# Substitutions in a nanobody directed at a putative pre-16S rRNA nuclease

The target was the putative pre-16S rRNA nuclease of a Chloroflexota bacterium.

Target sequence: MAGLLATDARASDPHRGRVIVTRLMGLDHGRKRIGVAVSDPLGIVARPVTIIVRASRREDFAELARIIDAEGVSRIVVGLPTDAESGIGIQAAKVIRWARKLHAAVDRAVSLWDESYSSEAAAELAARGKRKPGDPVDDIAAAIILQDYLDAGGITSEPGQPLDAFAHIE

Starting nanobody, numbered sequentially along the chain: EVQLVESGGGQVETGGSLRLSCQASGSDFDALFFAWFRQRPGKEREFVATILSPGGLPTYGSSVKGRFTISRDNAKSTVYLQMNSLKPEDTAVYYCYAWDDDSVSWGQGTQVTVSS

Modelled complex:
């Protein structure tokens, strides 16, 4: 709205401070924990939200669904840990299968974002004066993944890969 | 309705420092999230840094990590961007951005020029 809508001029309603809401969720899928981040209403800034300590898939998806509803999330970005040499390894395949089940459970579009470009950044941001050494930072990792996706074009260009790009992964 | 006013821009030599300020008014400052963006000559507006409401950790764009620090002073309703080790490629108009659940606001921008 603020006259500087060059980044989102096609989507904004310029007569109000309100916007068309397009919040994205970013997920850092791990063995023990799922990091959760969401974006601002314009889908240009990511923020960490919470860390889910994994239980059953049903319980994990129920908690994600609750957050999706509470935050008004329209689309989900899941970090994809690829091997730079070979691409899709065992861990990436596990994430892809999990993301398909998530998509079916929450009925939201899911994009996969190759975190081999940004995965090391999460460790560097461990400089968070408030957290004790060893405290989990999965929510920050999710925010880094989501922010990198948004910076690459996010809502406008949808730069990640859709789930059906990996239909061959069983 | 939130109004944002940036200040603190100017000219500085390579390696120098500047501190930008963003003063917010017209809303509950504590309930807002803030970020800085910049637009370099001939480039699209890009993310610089964000600081979230109390307890949130700041995050930074890759090009400014380690050199810039975002902070907020709730008593003064002000967000800061401390910019150290400035480089010519940091020359840009810097914008303050704030949002809550339903609305967003941009400041007018402040020019930073880093000379060789």

All complexes were modelled, and the binding outcomes drawn from them were predictions rather than measurements.

(1) Changing binder Asp102 to Leu, in CDR3, gave a predicted loss. The aspartate had lain against target Arg18 and formed a salt bridge with it, which an uncharged leucine cannot do. The variant could not be placed reliably on the target, so this explanation remained an inference, and the starting design stayed the parent sequence.

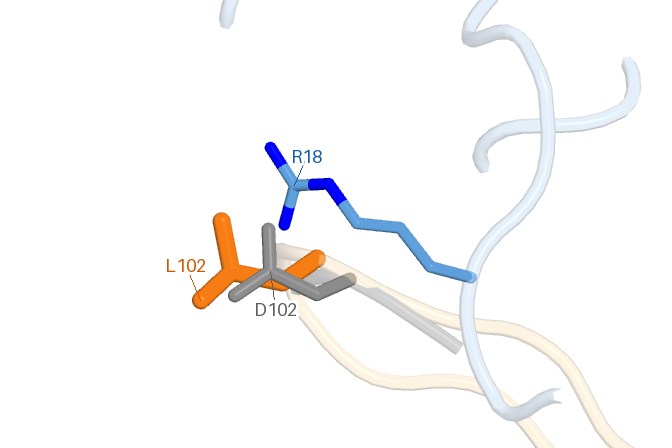
Asp102 to Leu near target Arg18, with the old side chain in gray, the new one in orange and the target in blue. The close-ups each come from a single predicted structure, whose polar contacts are dashed; a bond that most other predictions lack is treated as absent in the text.

(2) Computed binding went up when Pro54 was changed to Asn in CDR2. The proline had made no lasting contact, and the asparagine only grazed target Lys130, too little to explain the gain. The binder shifted on the target, perhaps because removing the proline ring freed the loop's backbone. Asn54 was carried forward.

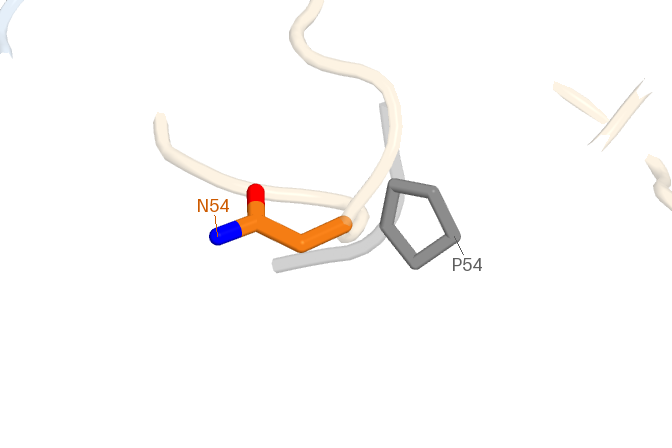
Pro54 to Asn, with no target residue near enough to show.

(3) Asp102 to Val, in CDR3, brought a predicted loss and was discarded. In the current parent sequence the aspartate merely brushed target Gly17 and Val19, so a broken salt bridge could not account for the result. The variant had no dependable binding arrangement, but together with leucine it suggested that this position tolerated hydrophobic side chains poorly.

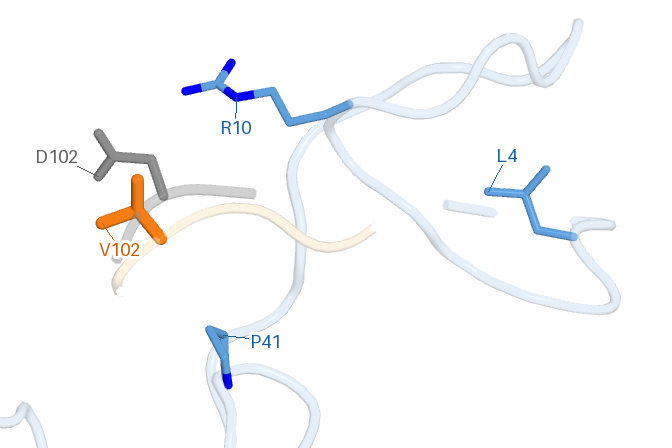
Asp102 to Val, shown with target Leu4, Arg10 and Pro41.

(4) A large predicted loss followed the substitution of Tyr97 to Lys in CDR3. The tyrosine had hydrogen-bonded to target Asp40 while resting against that residue, Leu42, Ile44 and Val45. Lysine could in principle pair with Asp40, but no reliable complex emerged, probably because a thin, charged chain was a poor replacement for a ring on this hydrophobic patch.

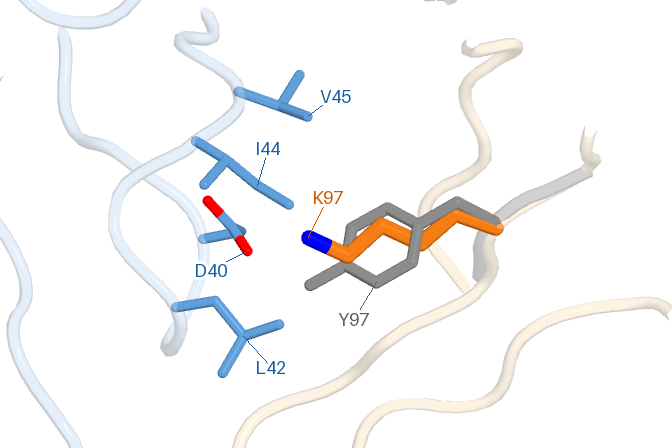
Tyr97 to Lys, overlaid on the parent's pose, with target Asp40, Leu42, Ile44 and Val45.

(5) With Ala35 changed to Leu in CDR1, computed binding went down sharply. The alanine's methyl group had sat against target Val45, whereas the leucine design found no well-defined position. Since both residues are nonpolar, the likely problem was a lack of room for the larger one.

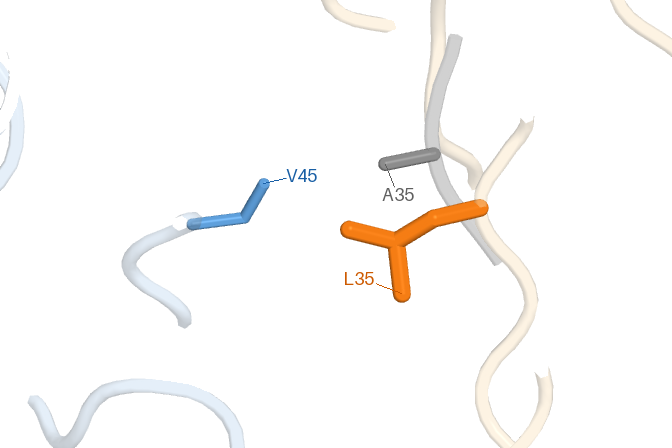
Ala35 to Leu beside target Val45.

(6) Combining Tyr97 to Ala with Ser103 to Arg, both in CDR3, produced a large predicted loss. Alanine lacked the ring and hydroxyl that had engaged target Asp40 and its hydrophobic neighbours, while the serine had only skimmed target Gly17. Removing the tyrosine seemed the likelier cause, although the substitutions were not separated and the variant's placement was uncertain.

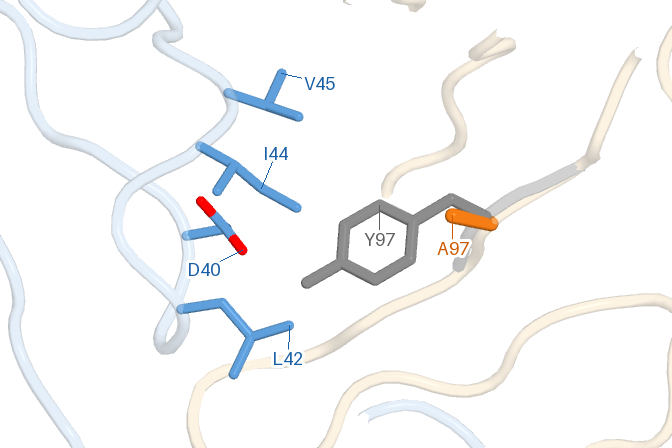
Tyr97 to Ala, overlaid on the parent's pose, with target Asp40, Leu42, Ile44 and Val45.

(7) Tyr97 to Arg sent computed binding far down. Arginine offers a flat group and hydrogen-bond donors suited to target Asp40, yet the design yielded no trustworthy complex. As with lysine, a complementary charge apparently could not replace aromatic contact with target Leu42, Ile44 and Val45. The parent sequence remained design 2.

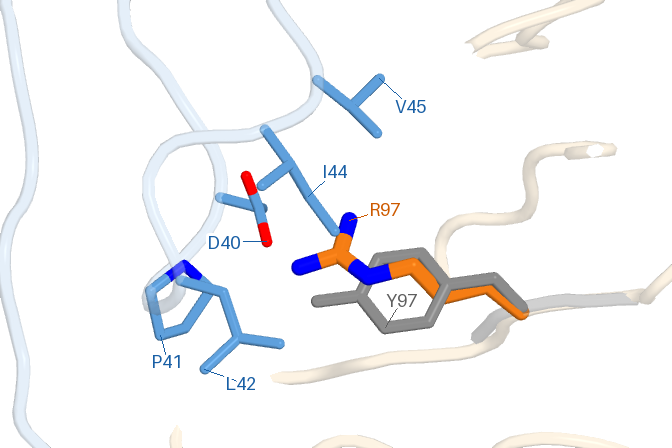
Tyr97 to Arg, overlaid on the parent's pose, with target Asp40, Pro41, Leu42, Ile44 and Val45.

(8) Leu57 to Ile in CDR2, made together with Asp100 to His in CDR3, gave a predicted gain. Isoleucine kept the leucine's contacts with target Arg131 and Ile140 and added the helical residues Leu125 and Ala126. His100 gave up the aspartate's faint contacts with target Arg23 and Pro41, while binder Asp102 came to rest on target Val21. Isoleucine's branching nearer the backbone may have suited the nonpolar helical surface, but neither substitution could be credited alone. Both were retained.

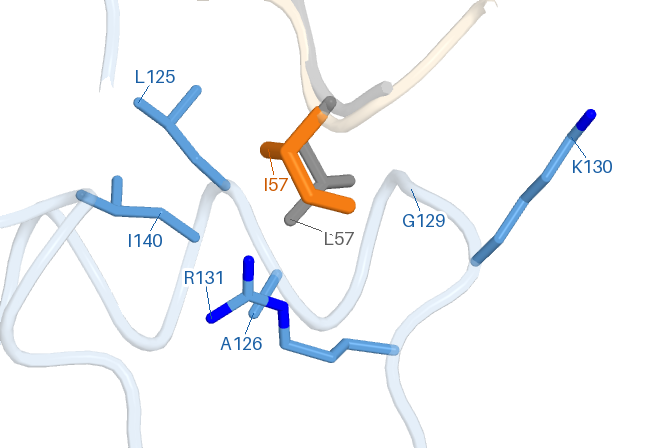
Leu57 to Ile among target Leu125, Ala126, Gly129, Lys130, Arg131 and Ile140.

(9) Changing Leu52 to Trp in CDR2 raised computed binding. Both side chains lay against Arg47 and Pro48 in a target strand, so the gain involved no new partner. The broad indole ring plausibly covered the arginine and proline more fully than leucine had. Trp52 entered the parent sequence.

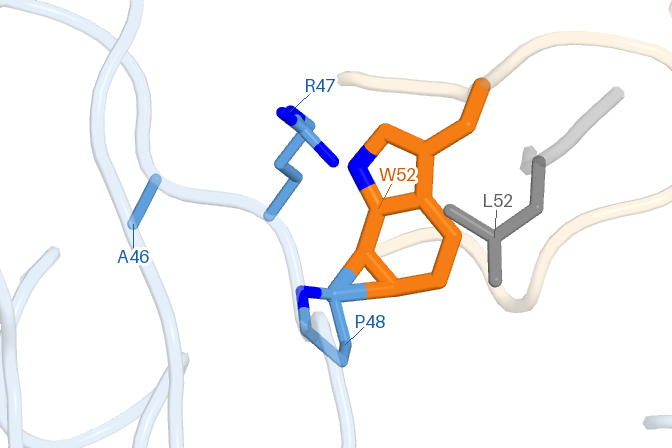
Leu52 to Trp beside target Ala46, Arg47 and Pro48.

(10) The design carrying Phe34 to Trp in CDR1 showed a predicted loss and was set aside. Neither residue touched the target consistently, so contacts did not explain it. The larger ring may have disturbed the nanobody's own packing.

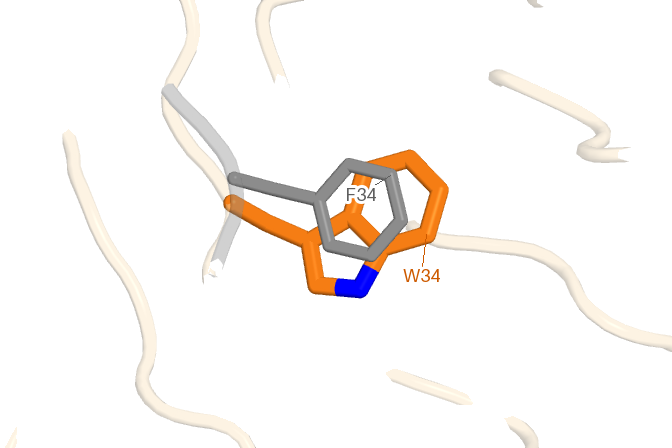
Phe34 to Trp, with no target residue near enough to show.

(11) Computed binding went down steeply when Ala35 to Trp in CDR1 was paired with Asp102 to Phe in CDR3. Trp35 still met target Val45, but the binder moved: its Phe47 and Thr50 left that valine, and Phe47 also left target Gln147. Phe102 lay against target Arg23, without the aspartate's salt bridge to it or its contact with target Val21. New contacts from binder Trp52 to target Ala143, and from binder Trp99 to target Val38 and Ser39, did not compensate. Both crowding and the lost charge may have contributed.

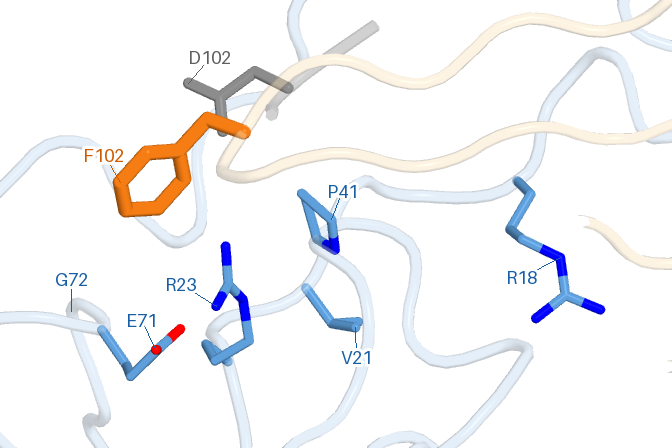
Asp102 to Phe with target Arg18, Val21, Arg23, Pro41, Glu71 and Gly72.

(12) Tyr97 to Lys, now made in design 9, again caused a large predicted loss. The tyrosine had retained its hydrogen bond to target Asp40 and its hydrophobic contacts, and the lysine variant could not be positioned with confidence. The intervening gains had evidently not reduced the dependence on this residue.

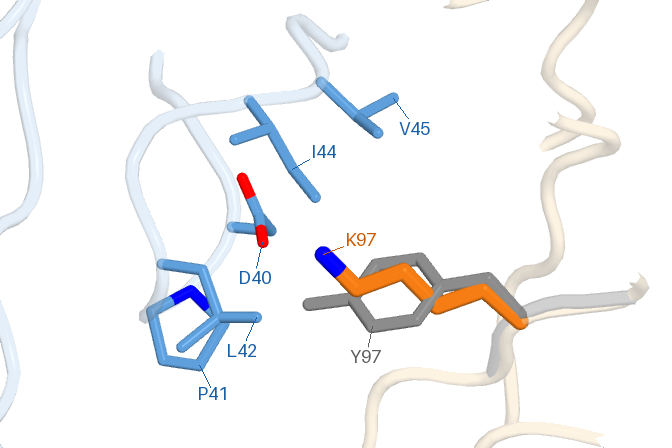
Tyr97 to Lys, overlaid on the parent's pose, with target Asp40, Pro41, Leu42, Ile44 and Val45.

(13) Thr50 to Pro in CDR2 and Val104 to Leu in CDR3 together lowered computed binding greatly. Pro50 still touched target Val45, and Leu104 still touched target Pro41 and Leu42, but the backbone hydrogen bond from position 104 to target Gly17 disappeared. The binder shifted, pulling its Ala35 and Phe37 off target Val45, while its Phe47 exchanged target Gln147 for Ile44. Binder Trp52 gained contact with target Ala143 and a hydrogen bond to the target's Ala46 backbone. Proline may have distorted the binding face, though its effect was not isolated.

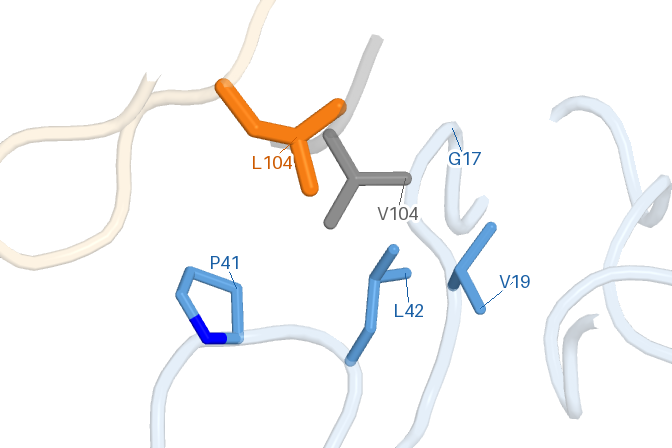
Val104 to Leu with target Gly17, Val19, Pro41 and Leu42.

(14) Substituting Ile57 to Lys in CDR2 led to a large predicted loss. Lysine formed a salt bridge with target Asp139 and reached target Pro48, but it abandoned target Leu125 and Ile140 and brought its positive charge near target Arg131. Repulsion and lost hydrophobic contact probably outweighed the new ion pair. Design 9 remained the parent sequence.

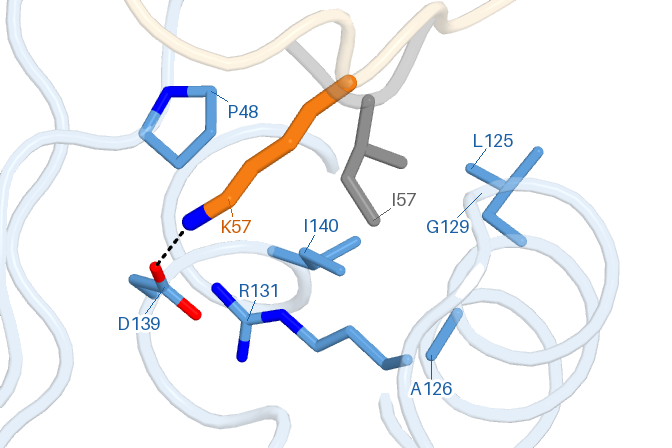
Ile57 to Lys among target residues including Pro48, Leu125, Arg131, Asp139 and Ile140.

(15) Two CDR2 substitutions, Ser53 to Asp and Pro58 to Ala, jointly yielded a predicted gain and were kept. Position 53 made no stable contact before or after, and position 58 stayed in marginal contact with target Leu125. As the binder resettled, its Trp52 met target Ala46 and Ala143 and hydrogen-bonded to the Ala46 backbone, while its Phe47 left target Val45. The benefit was therefore probably indirect. Similar Trp52 contacts had accompanied a loss in design 13, but here binder Ala35 and Phe37 stayed on target Val45.

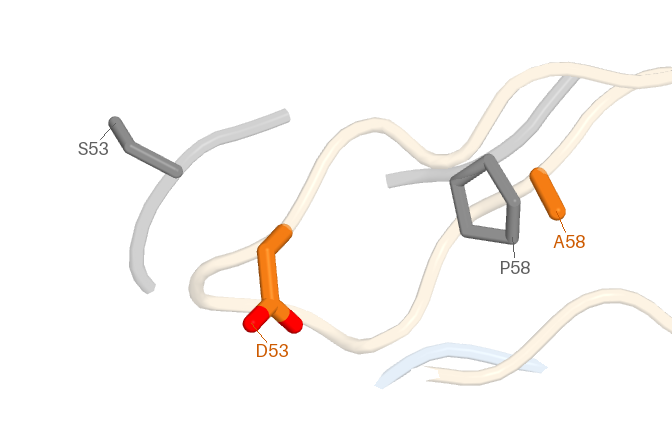
Ser53 to Asp and Pro58 to Ala, with no target residue near enough to show.

(16) Computed binding went down with Phe33 to Lys in CDR1. Like the phenylalanine, lysine lay against target Arg47, but it placed two positive charges side by side, the probable source of the loss. Binder Phe47 regained target Val45, and binder Trp52 traded packing against target Ala46 for Ile140. The substitution was not retained.

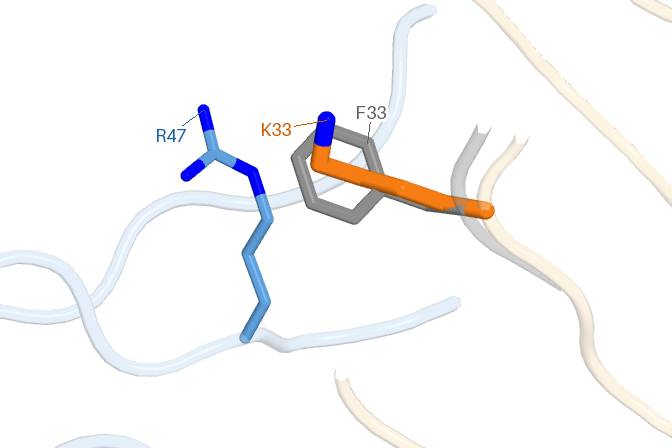
Phe33 to Lys beside target Arg47.

Design 15 was the best overall, with a confidently modelled interface and a large predicted gain over the start. It carried Leu52 to Trp, Ser53 to Asp, Pro54 to Asn, Leu57 to Ile, Pro58 to Ala and Asp100 to His.

Final sequence: EVQLVESGGGQVETGGSLRLSCQASGSDFDALFFAWFRQRPGKEREFVATIWDNGGIATYGSSVKGRFTISRDNAKSTVYLQMNSLKPEDTAVYYCYAWHDDSVSWGQGTQVTVSS

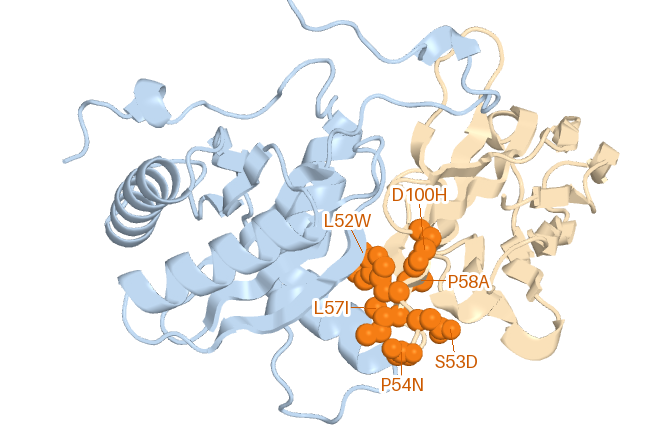
The final complex, with the target in pale blue, the binder in pale orange and side chains that differ from the start as orange spheres.

The predictions favored a binder that covered the target's hydrophobic Leu42, Ile44 and Val45 with Tyr97, which also hydrogen-bonded to target Asp40. A small Ala35 fitted beside it, and binder Phe37, Thr50, Trp99, Val104 and Trp106 completed the contact with this loop. Around that centre, they favored aromatic side chains at binder positions 33 and 52 against target Arg47, a branched hydrophobic residue at 57 against target Leu125 and Ile140, and aspartate at 102 near target Arg23. Designs that replaced the prolines at binder positions 54 and 58 also fared better. The predictions disfavored positive charge at binder positions 33, 57 and 97, added bulk at 34 and 35, hydrophobic residues at 102, and Pro50 combined with Leu104.